# A minibinder for an acyl carrier protein

Our target is an acyl carrier protein from Chromobacteriaceae.

Target sequence: MMDAVEKQIFPVEARVLAVMAATLGADVESMRPQASLVDELYADSLELLDMVMALNDAFGIEIGADDIAGIRTVGDVCSAVRQRLAA

Starting binder: PESRFERRVSYLLKLLEEAISSGSPSVEVIIDILADLTKAVNNGPEKNKEFVKELSEFLKENSDELPEEIREALRDFLEKAEQ

Modelled complex:
């Protein structure tokens, strides 16, 4: 029996990581929260754009340029998605 | 269906429009995209160059309204992509 907290986190984070793996060509195992998108997952700015467009489609949200400027790590991506879903 | 490159150009045009209407645009994000887009055009199939024309038209229509750094980066992109 899973705790309510784990169930609450699992659907959003798992979906974010799946989209990132598909768009960046990276393994989910390499996507720890502190992992750098540029330095560790080797994303360039076009791949980050592709990722954002895919996230917007998958979650029905609108991540924009100001959000992109603040995204450096896998954890930052998850946070950006959560913030747009809460808004 | 819209190609990956075509979608990138379409989204870049949205970011450029936001830069015109915003009081504090994210200039660095747009400049980084243009630098990488230059590589993608030059390393990609020739058909991608037809979408470069959309950016050329945007510059012609909106040059005075664009932030200077973005205008210069877009002009530089077009010079390199249209060779």
């Amino acid at each position: 029996m899973m705790d309510a907290v784990e169930k609450q986190i699992f659907p959003v984070e798992a979906r974010v990581l799946a989209v990132m793996a598909a768009t960046l060509g990276a393994d989910v195992e390499s996507m720890r929260p502190q992992a750098s998108l540029v330095d560790e997952l080797y994303a360039d700015s076009l791949e980050l754009l592709d990722m954002v467009m895919a996230l917007n489609d998958a979650f029905g949200i609108e991540i924009g340029a100001d959000d992109i400027a603040g995204i450096r790590t896998v954890g930052d991506v998850c946070s950006a998605v959560r913030q747009r879903l809460a808004a | 269906p819209e190609s990956r490159f075509e979608r990138r150009v379409s989204y870049l045009l949205k970011l450029l429009e936001e830069a015109i209407s915003s009081g504090s645009p994210s200039v660095e994000v747009i400049i980084d995209i243009l630098a990488d887009l230059t590589k993608a055009v030059n390393n990609g199939p020739e058909k991608n160059k037809e979408f470069v024309k959309e950016l050329s038209e945007f510059l012609k229509e909106n040059s005075d309204e664009l932030p200077e750094e973005i205008r210069e980066a877009l002009r530089d992109f077009l010079e390199k992509a249209e060779q």

Every structure and every verdict on binding here comes from computation, with no experiment behind it.

## Helix 2 and the loops beside it

We begin with I33V, on the binder's second helix, where the isoleucine rests against the target's L49. With this substitution, the binder is predicted to bind more readily than the starting design. Valine keeps the L49 contact while being one carbon smaller. Perhaps it fits the space more comfortably, though the contacts alone don't explain the gain. This design becomes our baseline, the best so far, on which we build.

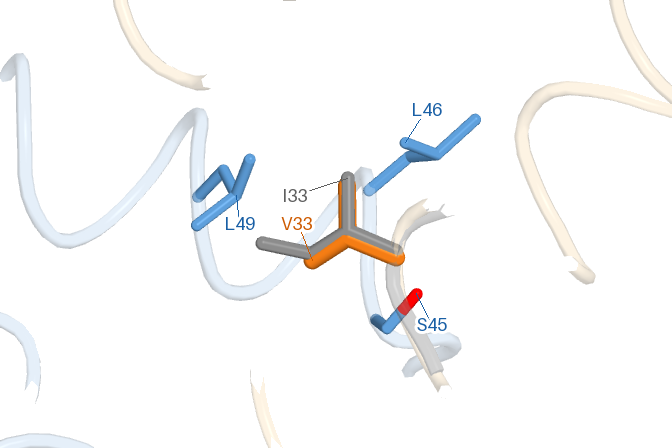
I33V beside the target's S45, L46 and L49, with the old side chain in gray, the new one in orange and target residues in blue. Here and below, any dashes link polar atoms that lie close in one sampled model; the description keeps to bonds found in a majority of the models.

Next is V41A, in the loop after helix 2, where the valine has no lasting contact with the target. This binder is predicted to bind far more weakly than the baseline. Alanine makes no contact either, but the interface shifts. The binder's R8 and L15 pick up contacts, while its D32 loses a backbone hydrogen bond to target S45 and its V33 leaves target L49. V41 may help hold helix 2 in position, and we keep it.

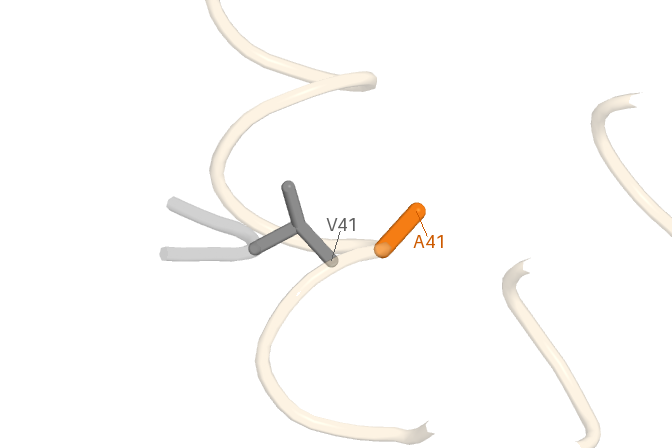
V41A, with no target residue near enough to be drawn.

S26L takes us to the loop between helices 1 and 2. The serine lies against target A65 and forms hydrogen bonds with that residue's backbone and with D66. Once it becomes leucine, the binder is expected to grip more loosely than the baseline. Leucine reaches target A65, I68 and A69 but gives up the hydrogen bonds, and the binder's V29 loses I68, while its R4 and R7 also shed contacts. The larger side chain may be crowding its neighbors. Serine stays.

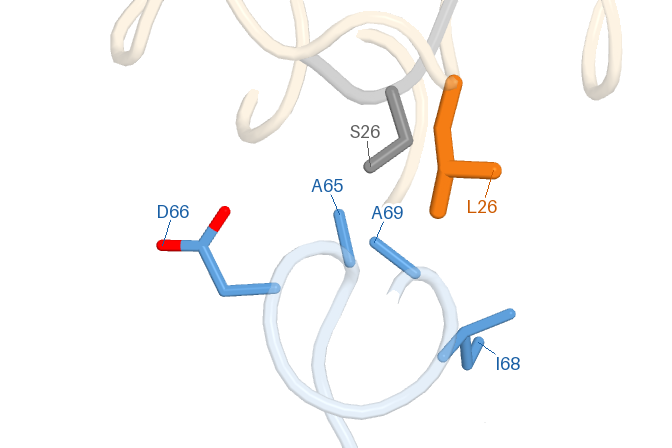
S26L with the target's A65, D66, I68 and A69.

## Position 11 on helix 1

Now consider Y11R. The tyrosine lays its ring on target L49 and M53 and hydrogen-bonds to the backbone of target I63. The variant's predicted affinity drops sharply. No reliable bound arrangement emerges, so we can't say what arginine touches. A reasonable inference is that a flexible, charged side chain is a poor replacement for a ring on this greasy patch. The baseline stands.

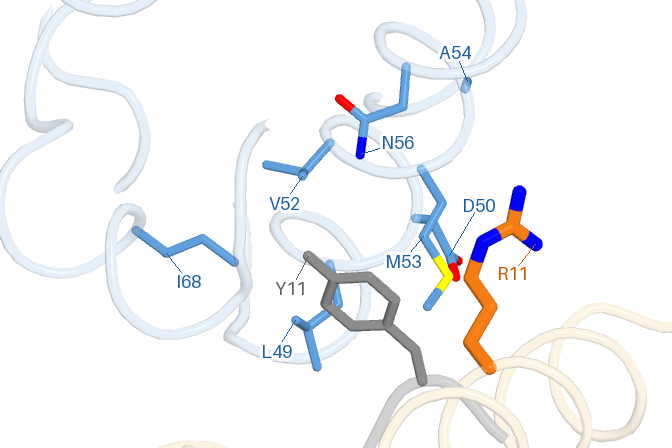
Y11R with the target's L49, D50, V52, M53, A54, N56 and I68.

Y11F changes the same tyrosine, removing only the hydroxyl that bonds to target I63. Against the target, this form is predicted to perform better than the baseline. Phenylalanine keeps L49 and M53 and adds V52, and the binder's L15 now meets target G64. Burying a hydroxyl means stripping water from it, and the hydrogen bond may not repay that cost here. We carry F11 forward.

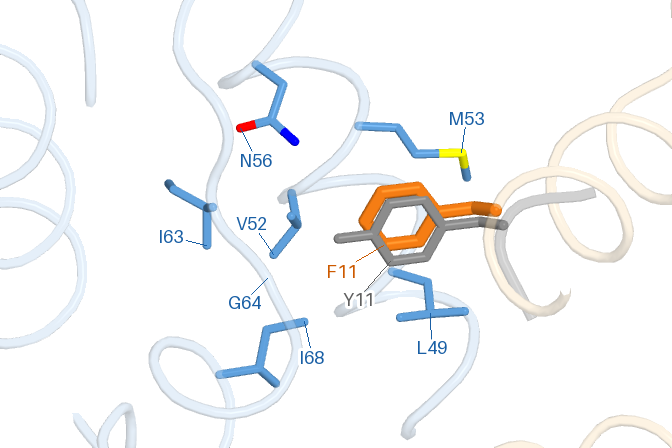
Y11F with the target's L49, V52, M53, N56, I63, G64 and I68.

## Around the loop between the helices

This step pairs E18K with P25L. The binder's E18, on helix 1, only grazes target G64 and A65, and P25 in the loop just brushes target D66. For this variant, computed affinity falls relative to the baseline. Lysine contacts A65 and forms a salt bridge with D66, while leucine finds no lasting partner. Meanwhile the binder's S26 loses its hydrogen bond to D66, and its L15 loses G64. Lysine might compete for D66, or the loop might miss proline's stiffness. We can't separate the two, and neither substitution is kept.

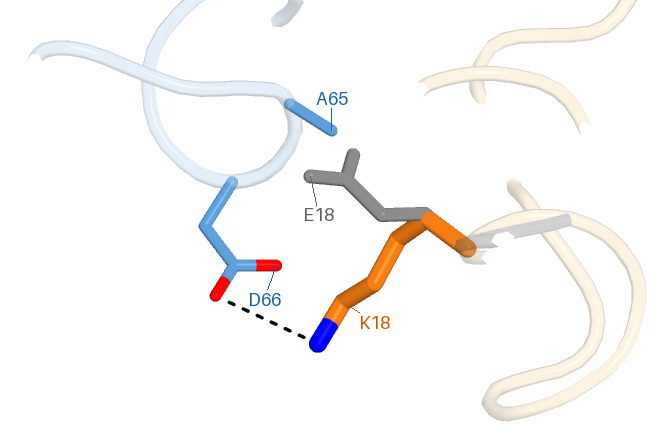
E18K near the target's A65 and D66, with the old binder superimposed on the new pose.

Then come S26A and V29F together. S26 touches target A65 and hydrogen-bonds to D66, and V29, on helix 2, sits by target I68 and A69. With both substitutions, the binder is predicted to bind more readily. Alanine keeps A65 without the hydrogen bond, and phenylalanine spreads across target S45, L48, L49 and I68. The binder's R8, L15 and E18 also gain contacts, although its L37 loses target L46.

The ring plausibly fills a hydrophobic space that valine couldn't, with a small residue at 26 leaving it room. That would also fit the leucine result, but the credit belongs to the pair. Both join the baseline.

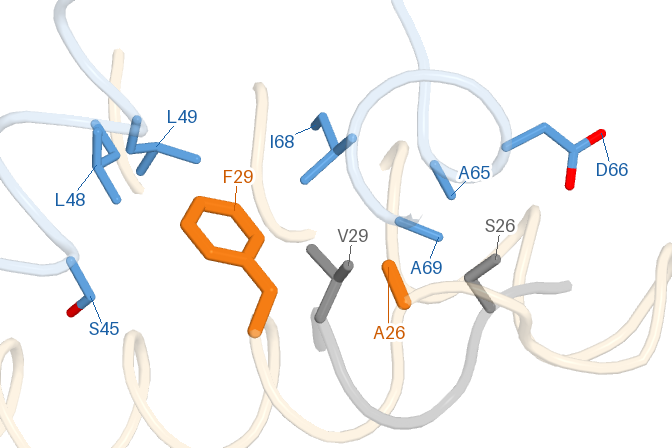
V29F and S26A with the target's S45, L48, L49, A65, D66, I68 and A69.

G23M alters a glycine in the same loop that has no regular contact with the target. This binder is predicted to bind much more weakly than the baseline. Methionine finds no partner either, and the binder's V33 loses a backbone hydrogen bond to target S45. Glycine permits backbone angles that other residues resist, so the loop may need it to set the helices correctly. We keep G23.

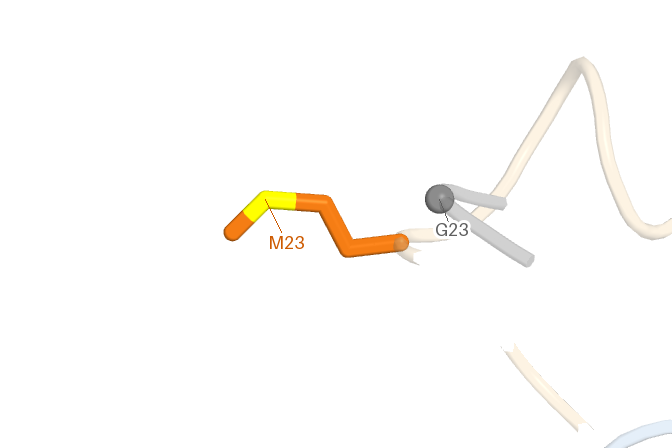
G23M, with no target residue within drawing range.

## Facing the target's D44 to M53 stretch

Back on helix 2, we try D36S. The aspartate hydrogen-bonds to both the side chain and the backbone of target S45 and touches L46, but it also sits near the like-charged target D44. Once the substitution is made, the modelled grip is looser than the baseline's. Serine removes the charge clash and keeps L46 and a hydrogen bond to S45. However, it loses the bond to the S45 backbone, as does the binder's V33. Those bonds seem to be worth more than the repulsion costs, so D36 stays.

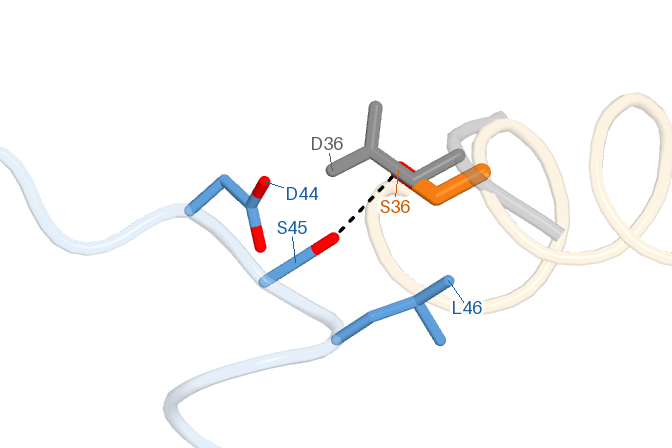
D36S with the target's D44, S45 and L46.

R8F is on helix 1, where the arginine lies along target L46 and L49 and forms a salt bridge with D50. The variant's predicted affinity decreases. Phenylalanine contacts L46, L49, D50 and M53 but cannot make the salt bridge. The binder's R7 gains one with target D57, yet its V33 slips off S45 and L49. Arginine probably suits this spot because it offers a greasy stem to the leucines and a charged tip to the aspartate. We retain it.

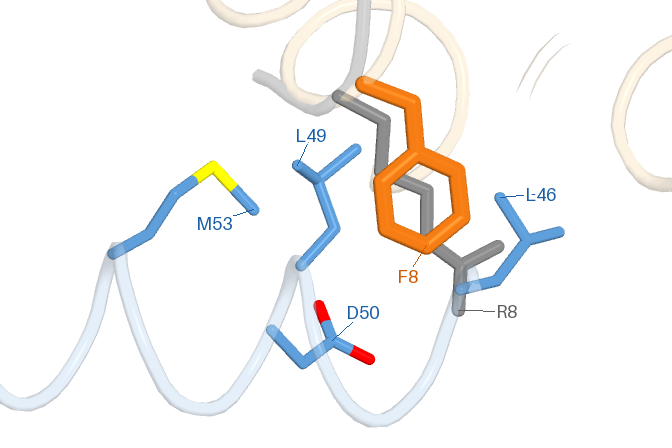
R8F with the target's L46, L49, D50 and M53.

F11Y restores the hydroxyl to the ring that now rests on target L49, V52 and M53. This form is predicted to perform worse than the baseline. Tyrosine keeps those contacts, adds I68 and regains the bond to the I63 backbone, and the binder's R7 pairs with target D57. So extra contacts need not mean a better design. The comparison favors phenylalanine in both backgrounds, consistent with a cost for burying the hydroxyl, and F11 remains.

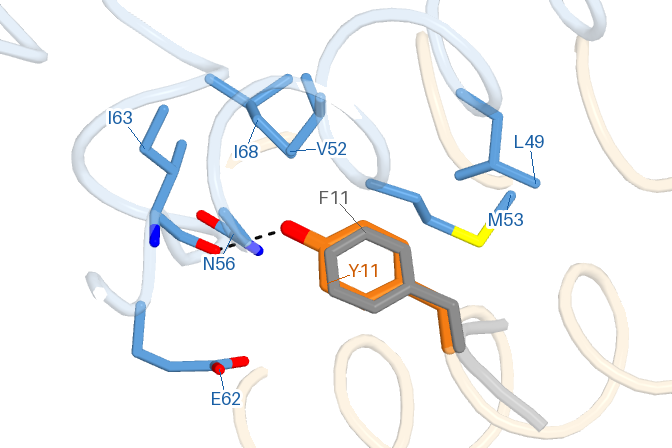
F11Y with the target's L49, V52, M53, N56, E62, I63 and I68.

## The connecting loop and its flanking helices

Now we combine A19V, on helix 1, with G23M in the loop. Neither original residue has a persistent target contact. For this variant, predicted affinity falls far below the baseline. Valine only skims target A65, and methionine again has no partner. The binder's K14 and S24 gain polar contacts with target E62 and D66, its P25 shifts from A65 and D66 to A69, and its V33 loses the S45 backbone bond. G23M caused a large drop by itself, making it the likelier cause. Neither substitution is kept.

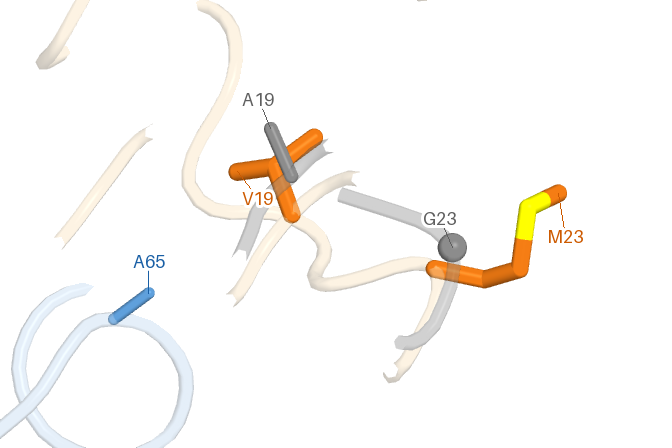
A19V and G23M with the target's A65.

A19V appears again, this time with T38L on helix 2, where the threonine likewise makes no regular contact. With these substitutions, the binder is predicted to bind about as readily as before. Neither new side chain settles on the target. The binder's S24 gains target A65 and D66, its P25 trades A65 for A69, and its V33 again loses the S45 bond. That lost bond therefore can't by itself explain the G23M results. Valine at 19 looks tolerable in this pairing, which points further toward glycine's importance. The baseline is unchanged.

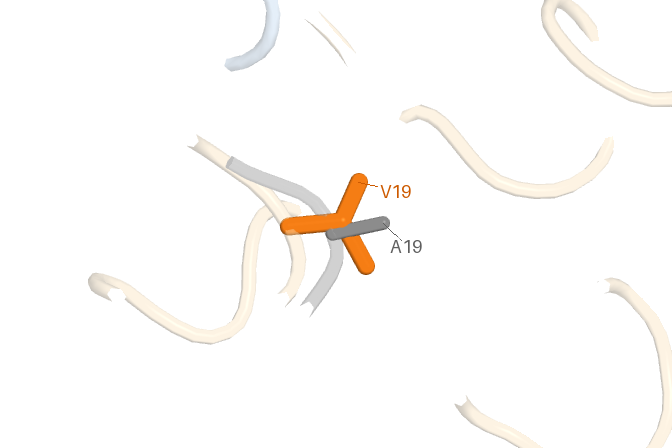
A19V, with no target residue close enough to show.

The next step brings L15F, P25Q and F29S. L15 on helix 1 contacts target G64, A65 and I68, P25 rests on A65 and D66, and F29 covers S45, L48, L49 and I68. This binder is expected to bind far more weakly than the baseline. F15 keeps leucine's partners and adds L49, but Q25 merely brushes A69, and S29 has no lasting contact. Losing the ring at 29 is a plausible cause, although this step doesn't isolate it. All three are set aside.

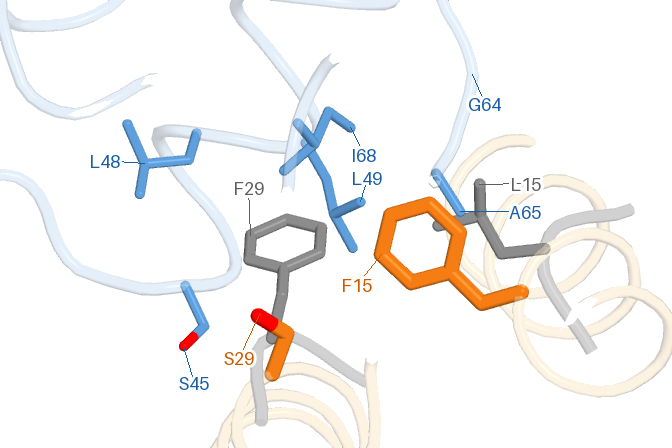
L15F and F29S with the target's S45, L48, L49, G64, A65 and I68.

## The edges of the interface

Here we make R4L, E18Q and A40I. On helix 1, R4 grazes target D50, and E18 touches G64 and A65 and hydrogen-bonds to the A65 backbone. On helix 2, A40 just reaches target L46. Once all three are made, the binder is predicted to grip more tightly than the baseline.

L4 lightly touches D50 and M53, Q18 keeps the A65 contact and hydrogen bond, and I40 still only brushes L46. The binder's L37 regains L46. Glutamine removes a negative charge near target D66, and the larger residue at 40 may steady helix 2, but we can't credit any one substitution. All three enter the baseline.

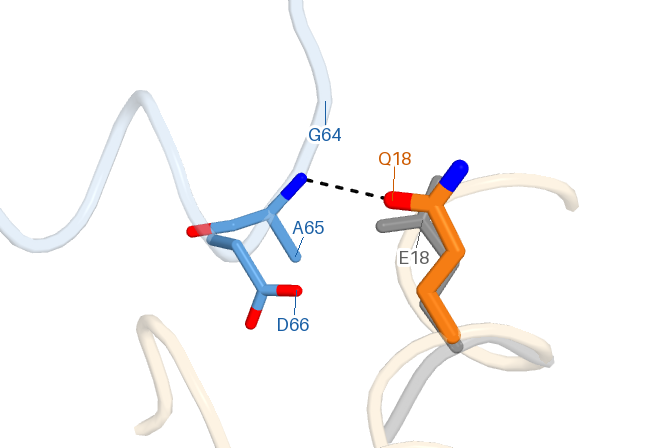
E18Q with the target's G64, A65 and D66.

We turn to D32A and A35E, both on helix 2. D32 hydrogen-bonds to target S45 through its backbone, and A35 has no regular contact. The variant's predicted affinity is about the same. A32 preserves the bond, as we might expect when the backbone makes it, and E35 engages nothing consistently. We stay with the baseline.

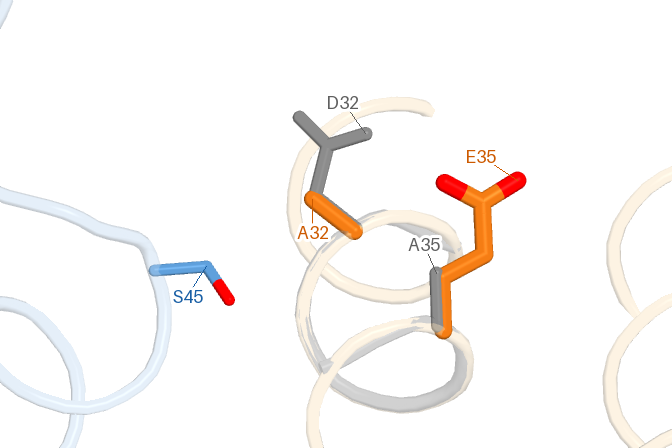
D32A and A35E with the target's S45.

## The interface as a whole

The best design carries R4L, Y11F, E18Q, S26A, V29F, I33V and A40I. Its modelled interface is confident, and it is predicted to bind far better than the starting design.

Final binder: PESLFERRVSFLLKLLEQAISSGSPAVEFIIDVLADLTKIVNNGPEKNKEFVKELSEFLKENSDELPEEIREALRDFLEKAEQ

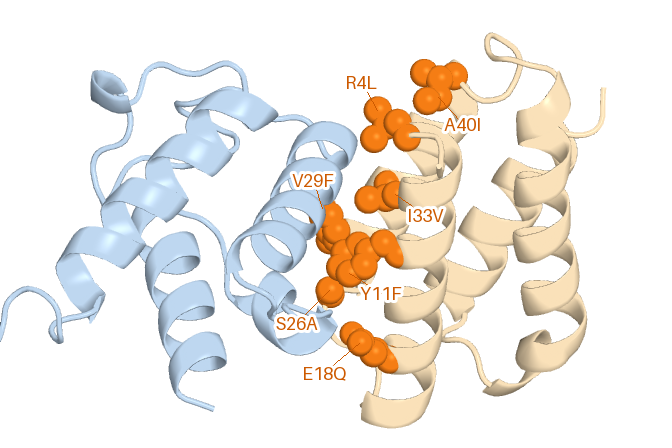
The whole final complex, with the target in pale blue, the binder in pale orange and the side chains that differ from the start as orange spheres.

So what does this target want? The predictions favor hydrophobic cover for its L48, L49, V52, M53 and I68. On the binder, that means phenylalanine at 11, ahead of tyrosine and far ahead of arginine, and a compact valine at 33. They also favor phenylalanine at 29 paired with a small alanine at 26, with L15 and L37 completing the surface.

Around that core, they favor arginine at 8 to pair with target D50, and aspartate at 36 to hydrogen-bond with target S45, despite the nearby D44. The best design also has a neutral glutamine at 18 bonding to the target's A65 backbone, though its separate contribution is unknown.

The predictions argue against leucine at 26 and against trading the polar anchors at 8 and 36 for a ring or a shorter side chain. They also favor keeping the binder's G23 and V41, which make no lasting contact with the target but may hold the interface in shape.